Interviewer: A helical tryptophan stands out among the glutamates at this site on TsaE, a tRNA threonylcarbamoyladenosine biosynthesis protein from Bdellovibrionota.

The target sequence is: MPSRKSKSTGIRSSRSNAARTCSEDELRAYAGEVVAEIRAAKGPRARMILEGPLGAGKSTFARAALEALGVRREAEGSPTFAIAHEYLSGEGIRVIHADGYRLKGEAELEATGLLESLWDPEAIVLFEWLDLFPETARALEGSGLPVRWIKLGFVEDDAARRTVETTKSG

The 70-residue minibinder starts as: EVLMAIAKLPIDIAGLDKLIRELPVKSEEERRRALKLFGIIKKYLEYRGYDVDVKEEGNSIVVEIVKRRQ

The two are predicted to dock like this:
Amino acid sequence: MPSRKSKSTGIRSSRSNAARTCSEDELRAYAGEVVAEIRAAKGPRARMILEGPLGAGKSTFARAALEALGVRREAEGSPTFAIAHEYLSGEGIRVIHADGYRLKGEAELEATGLLESLWDPEAIVLFEWLDLFPETARALEGSGLPVRWIKLGFVEDDAARRTVETTKSG
Amino acid sequence: EVLMAIAKLPIDIAGLDKLIRELPVKSEEERRRALKLFGIIKKYLEYRGYDVDVKEEGNSIVVEIVKRRQ
């Protein structure tokens, strides 16, 4: 049953940056810009939610973000679950990188313990494929936690470039 | 599921002055996870101007959320 609720203007604010067209190197630099903004902020740590079709650059963005956070290139994340790894940033902050592609629905996501990670204000989270879990994504958007919704896409007639756009909530 | 119901409370209260929910828990593990997640959600709701009361009653968590007037 769809739970239709009127938008509350007082719960959160949402902002977006204009979409950019990026080469692979420009996408890596863009990830660094997002990380720099996140590192400068005080308060709860941010979640970076990576959306877009397969091959649109989510993993490229995620690896660049981990590098910008000071996670060493040779570092192997500690498995938290079959679909997630945990790292320490160069500043000693917990970073969780998860990929929801193989999860079959909201109930399985809940059973993994990743909801607690997504809502953990002391961790930075990189989460790929959260758009497969619309109730969770909506709840996260309404959570008050800082979220960066990073939408990646293909460029028509240019296989070497991607579009990227970031919307903020929290 | 109880965890998702807790995570949705800020959405459920949007535009309302009061909300009461009874959230059944099926195990002690689920209860611990629910209370941990609720601690996070409660802080956000209090920041947004709500008073939040939580009681454990039998196999349920009962939540009352009321918008602060002052």

How are its variants compared?

Designer: The structures, and every verdict on whether binding rises, falls or holds, come from computation rather than measurement. Each trial is compared with the parent sequence, the best design so far. Mutations are always in the binder, and residues numbered above 70 are the target's.

Interviewer: Take V25K with Y44F. Val25, in a loop, has no lasting target contact, while Tyr44, in the second helix, rests on Gly144.

Designer: The pair is strongly disfavored by the calculation. No reliable bound arrangement emerges, so the contacts cannot show which mutation is responsible.

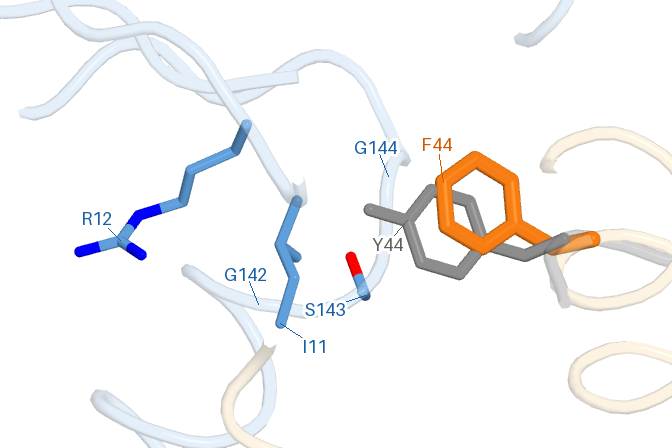
Y44F, overlaid on the parent's pose near target Gly142, Ser143 and Gly144, with the old side chain gray, the new one orange and target residues blue. Throughout, dashed lines are the polar contacts of just the one model drawn; some don't hold up in repeat predictions, and the text doesn't count them.

Interviewer: What about E1H with Y44Q? Glu1 only grazes Glu110, and Tyr44 lies against Gly144.

Designer: Predicted affinity is about unchanged, and the parent sequence stays. His1 brushes Ala107 and Glu110, and Gln44 brushes Ser143 and Leu145, probably too lightly to add much.

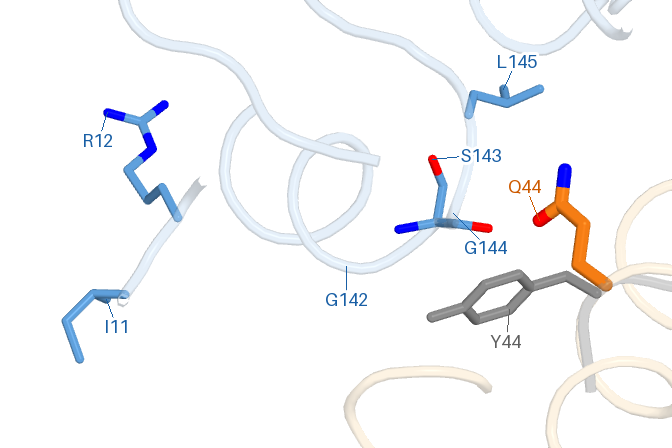
Y44Q beside target Ser143, Gly144 and Leu145.

Interviewer: In the first helix, Ala7 touches the tryptophan, Trp119. What does A7L do?

Designer: It is expected to enhance affinity and is carried forward. Leu7 reaches Leu115 as well as Trp119, so the larger side chain plausibly buries more hydrophobic surface. That apparently outweighs binder Lys8 nearing the similarly charged Arg138 and binder Ile11 leaving Ala139.

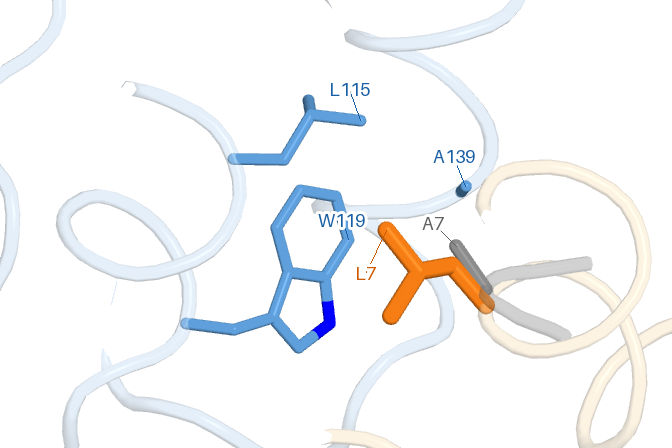
A7L with target Leu115, Trp119 and Ala139.

Interviewer: And L3F with K43R? Leu3 sits against Glu110, and binder Lys43 has no steady partner.

Designer: The predicted effect is negative. Phe3 still meets Glu110 and Arg43 remains unengaged, so the contacts offer no clear explanation.

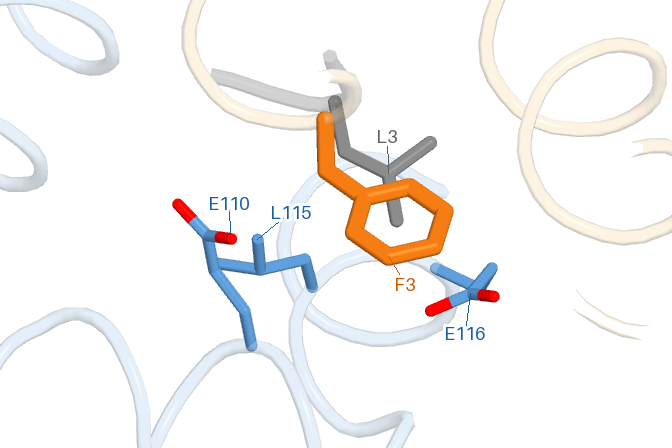
L3F near target Glu110, Leu115 and Glu116.

Interviewer: How do I40N and Y44I fare together? Ile40 lies against Trp119 and Pro121, and Tyr44 against Ser143 and Gly144.

Designer: This variant is expected to be a much stronger binder and becomes the parent sequence. Asn40 keeps both neighbors and hydrogen bonds to the backbone of Glu116 and Trp119. Ile44 meets Gly144 and Leu145, while binder Lys43 gains Pro121 and a salt bridge to Glu122. A short amide can satisfy backbone groups that a hydrocarbon cannot, and isoleucine suits a leucine neighbor. Either may help, but their contributions are not separated here.

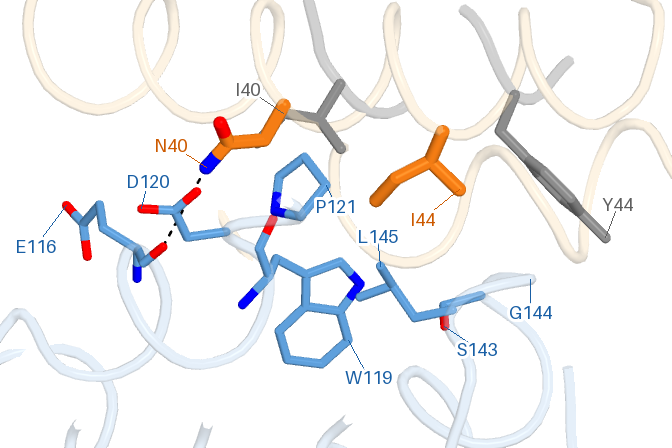
I40N and Y44I with target Glu116, Trp119, Pro121, Gly144 and Leu145.

Interviewer: Suppose L7A now trims the leucine touching Leu115 and Trp119.

Designer: The computed effect is about neutral, and Leu7 stays. Ala7 touches Trp119 and hydrogen bonds to it through its own backbone, though Asn40 loses its bond there. Binder Met4 reaches Leu115 and Leu37 reaches Trp119, which may explain why leucine matters less in this background.

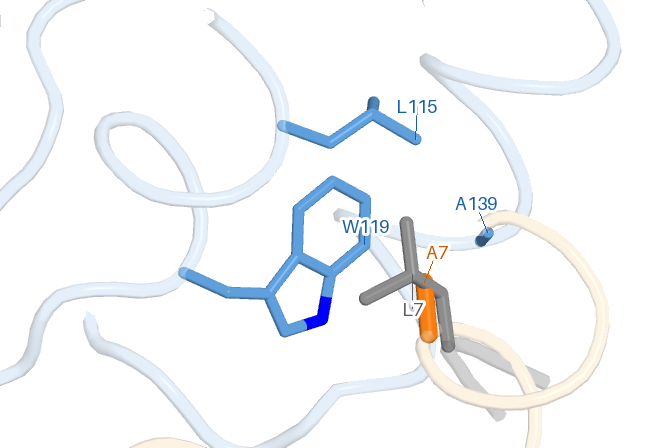
L7A beside target Leu115, Trp119 and Ala139.

Interviewer: Consider L7K with R33M. Leu7 covers that hydrophobic patch, while Arg33 bonds to the Glu110 backbone and forms a salt bridge with Glu116.

Designer: That is computed to be highly unfavorable. Lys7 leaves the patch to pair with Glu135, and Met33 merely skims Glu110, Gly113 and Glu116. The new charge pair probably cannot replace both hydrophobic cover and arginine's polar bonds.

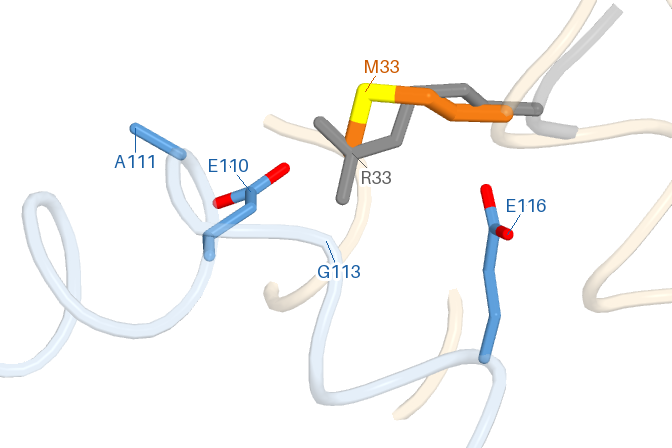
R33M near target Glu110, Gly113 and Glu116.

Interviewer: What of R33S with L37K? Both original residues contact Glu116, and Arg33 also bonds to Glu110.

Designer: They are expected to reduce affinity sharply. The model finds no dependable placement for the binder, so the cause is uncertain, although serine would be too short to reproduce arginine's contacts.

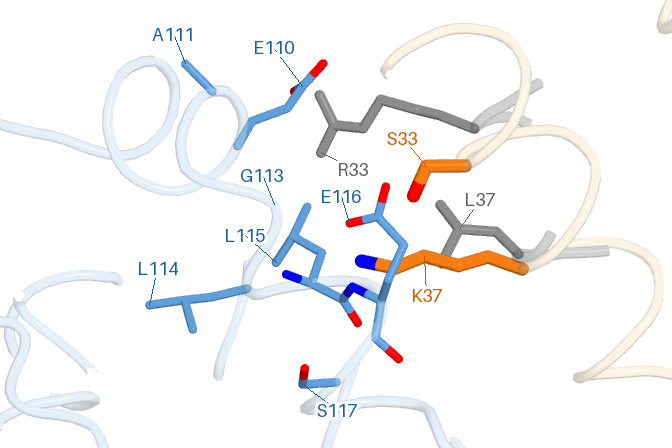
R33S and L37K, overlaid on the parent's pose near target Glu110, Leu115 and Glu116.

Interviewer: And P10H with N40Y? Pro10 touches Ser143, and Asn40 bonds to the backbone of Glu116 and Trp119.

Designer: The combination is disfavored by the calculation. His10 bonds to the backbone of Ala139 and Gly142, and Tyr40 bonds to Asp120, but asparagine's backbone bonds are gone. The new bonds may be worth less than those they replace.

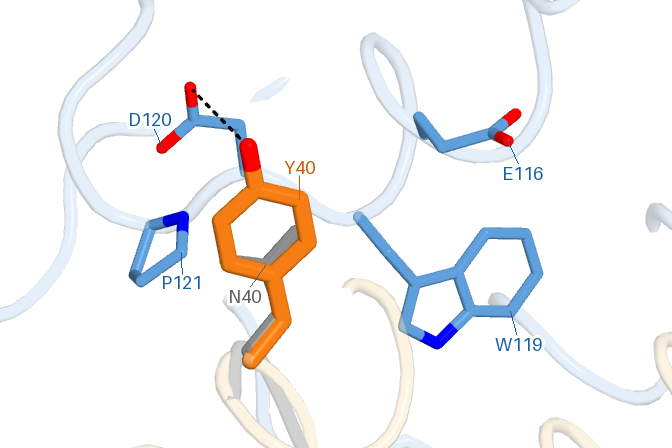
N40Y with target Glu116, Trp119, Asp120 and Pro121.

Interviewer: What happens when N40V alone replaces that backbone-bonding asparagine?

Designer: A weaker binder is expected. Val40 touches Glu116, Trp119 and Asp120, but its side chain cannot hydrogen bond, and Arg33 loses its salt bridge. This isolates position 40 and suggests that the amide offers more than shape.

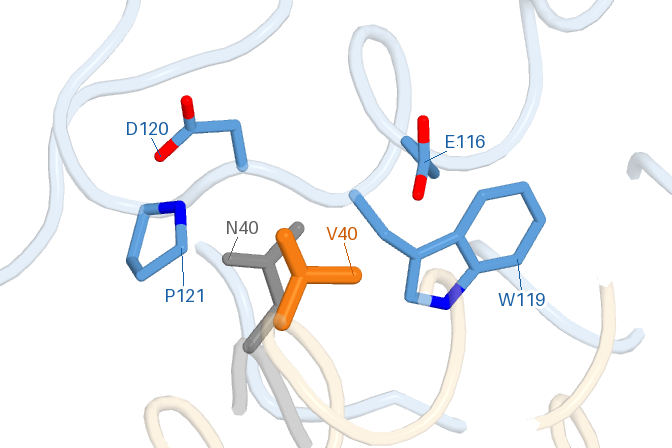
N40V beside target Glu116, Trp119 and Asp120.

Interviewer: Take L3K with R48W. Leu3 rests on Glu110, while Arg48 bonds to the Ser143 backbone and touches Gly144.

Designer: Together they are computed to be unfavorable. Lys3 bonds to the Glu110 backbone and pairs with Glu116, and Trp48 bonds to the Gly144 backbone. Meanwhile Arg33 loses its Glu116 salt bridge and Asn40 its bond to Trp119. Lys3 may simply compete for a partner already served.

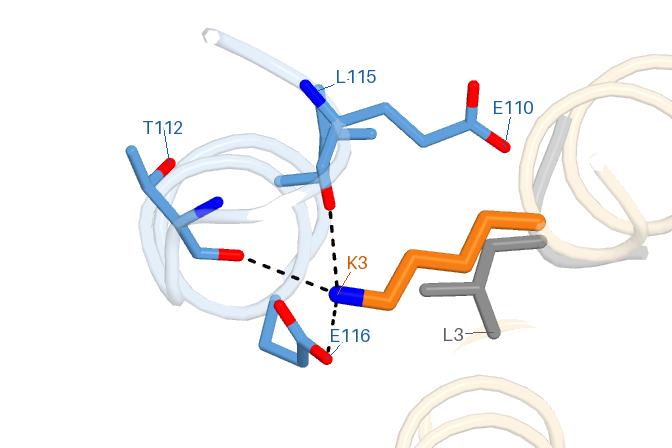
L3K near target Glu110, Leu115 and Glu116.

Interviewer: How about N40Y with Y47R? Asn40 holds the backbone around Trp119, and Tyr47 lies on the target's Gly43 and Pro44.

Designer: The predicted effect is strongly negative. The binder shifts, with Tyr40 bonding to Glu110 and Arg47 pairing with Glu116, while the first helix loses contacts with Glu135 and Ser143. One or both original residues likely help set the binder's position.

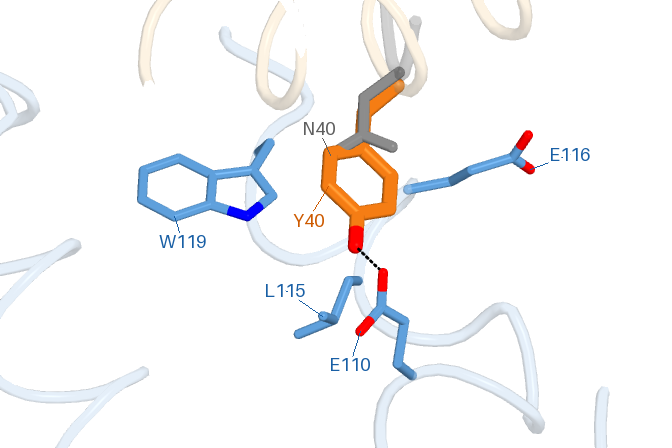
N40Y near target Glu110, Glu116 and Trp119, with the old binder overlaid on the new pose.

Interviewer: What about E1R with R33L? Glu1 grazes Glu110, and Arg33 engages Glu110 and Glu116.

Designer: Affinity is expected to stay roughly level, so neither is kept. Leu33 hardly reaches Glu110, but Arg1 forms salt bridges with Glu110 and Glu135, and binder Ile41 and Ile44 gain Trp119. These gains may offset the loss, so Arg33 is not indispensable in every setting.

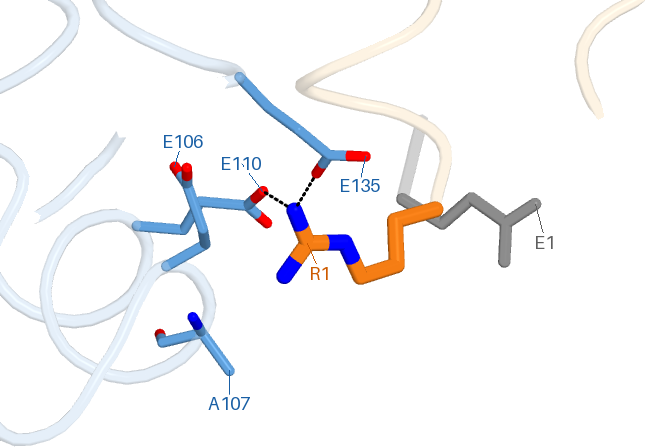
E1R with target Glu106, Glu110 and Glu135.

Interviewer: And L7A with K8R? Leu7 meets Leu115 and Trp119, while Lys8 forms a salt bridge with Glu135.

Designer: The calculation finds little difference, and the parent sequence stands. Ala7 keeps Trp119, while Arg8 only brushes Ala139. Binder Met4 and Leu37 again cover Leu115 and Trp119, perhaps compensating, and the Lys8 salt bridge appears dispensable here.

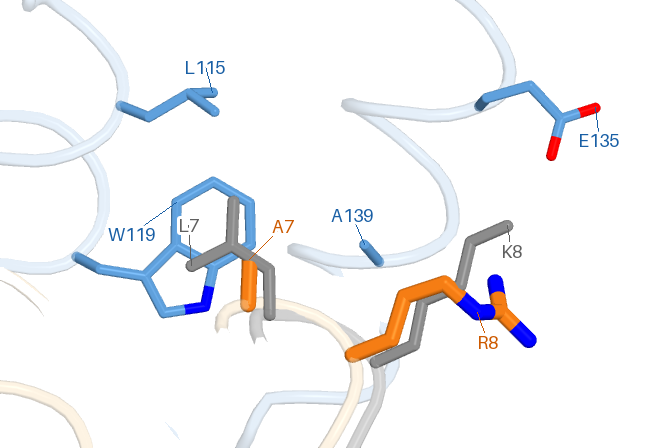
L7A and K8R near target Leu115, Trp119, Glu135 and Ala139.

Interviewer: Consider E1S with R48Q. Glu1 sits loosely by Glu110, and Arg48 contacts the Ser143 backbone and Gly144.

Designer: This pair is favored by the calculation and joins the parent sequence. Ser1 hydrogen bonds to Glu110, and Gln48 preserves the Ser143 backbone bond. A small neutral donor plausibly suits an acidic neighbor better than glutamate does, though neither mutation can be credited alone.

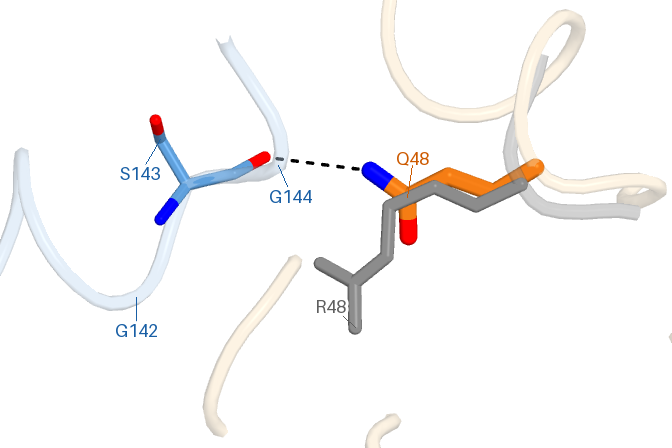
R48Q beside target Gly142, Ser143 and Gly144.

Interviewer: What do L37F and N40R do? Leu37 leans on Glu116, and Asn40 bonds to the backbone there and at Trp119.

Designer: A far weaker binder is expected. Phe37 spreads over Leu115, Glu116 and Trp119, while Leu7 loses Leu115. Arg40 keeps the Glu116 bond and pairs with Asp120, but lacks the Trp119 bond and approaches the positive Arg94. Crowding and charge repulsion are both plausible causes.

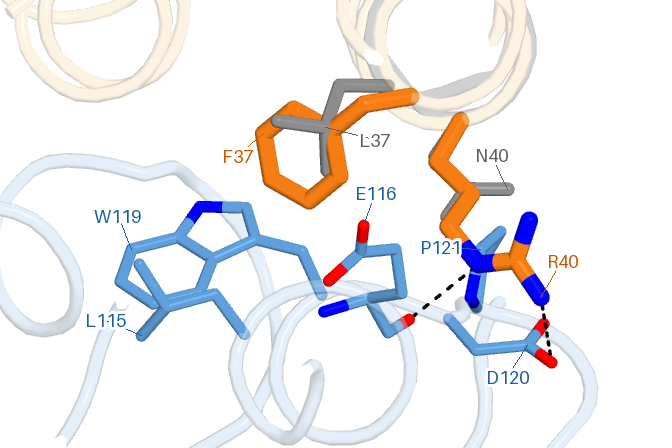
L37F and N40R with target Leu115, Glu116, Trp119 and Asp120.

Interviewer: And Y47R by itself, replacing the ring on the target's Gly43 and Pro44?

Designer: It is expected to reduce affinity greatly, and no trustworthy complex is predicted. As a single mutation, it points directly to position 47. A flat ring probably suits that glycine and proline surface better than a flexible, charged chain.

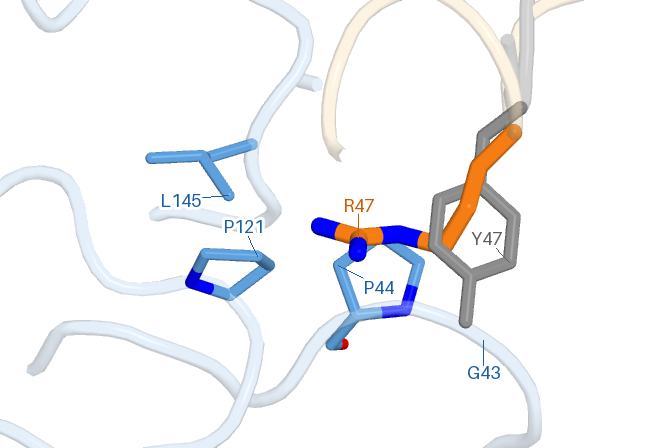
Y47R, overlaid on the parent's pose near target Gly43, Pro44, Pro121 and Leu145.

Interviewer: Take L7E with R33A. Leu7 contacts Leu115 and Trp119, and Arg33 holds Glu110 and Glu116.

Designer: The result is computed to be very unfavorable. The binder moves, with Glu7 pairing with Arg138 and touching Ala139. Ala33 finds no stable partner, and Ser1 loses its Glu110 bond. As with lysine at position 7, a new salt bridge seems unable to repay the combined losses.

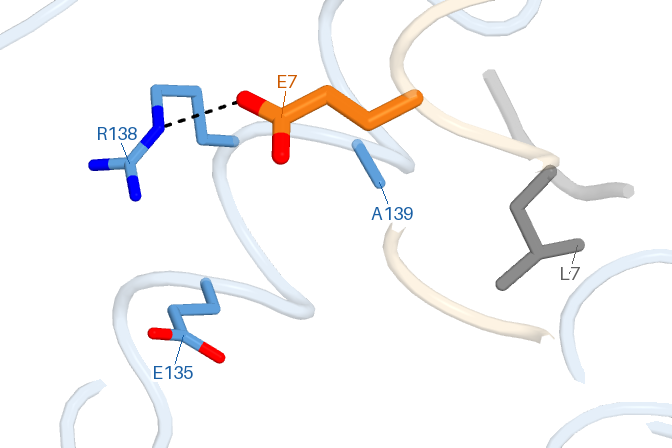
L7E near target Glu135, Arg138 and Ala139, with the old binder overlaid on the new pose.

Interviewer: Which design ranks highest overall?

Designer: The one carrying E1S, A7L, I40N, Y44I and R48Q. It is expected to be a much stronger binder than the starting design, and its interface is predicted with confidence.

Its sequence is: SVLMAILKLPIDIAGLDKLIRELPVKSEEERRRALKLFGNIKKILEYQGYDVDVKEEGNSIVVEIVKRRQ

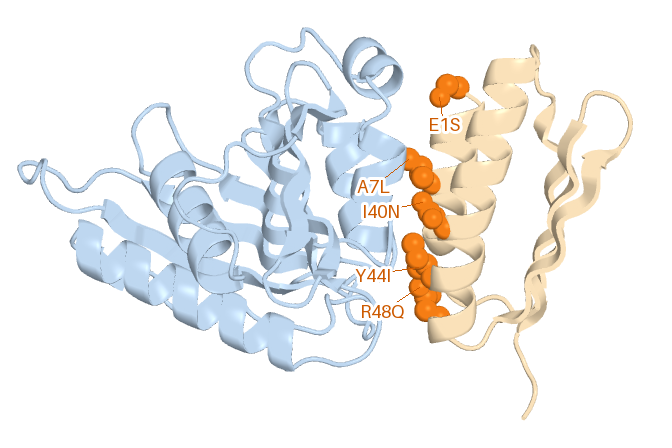
The whole final complex, with the target pale blue, the binder pale orange and side chains that differ from the start as orange spheres.

Interviewer: What does this target want from a binder?

Designer: The predictions most clearly favor asparagine at binder position 40, bonding to the backbone of Glu116 and Trp119, and tyrosine at 47, against the target's Gly43 and Pro44. They also favor hydrophobic cover for Leu115 and Trp119. Leucine at 7 supplies it, though alanine suffices in the design carrying Asn40 and Ile44.

With less certainty, because the mutations come in pairs, they favor isoleucine at 44 near Leu145, leucine at 3, and neutral hydrogen bond donors at 1 and 48. A positive side chain near Glu110 also seems useful, whether Arg33 or a substitute at position 1.

They disfavor valine at 40 and arginine at 47, along with the variants that put a bulky residue at 40 or a charge at 7 while removing Arg33. An added salt bridge does not raise predicted affinity in these trials when it comes at the cost of existing backbone bonds or hydrophobic contacts.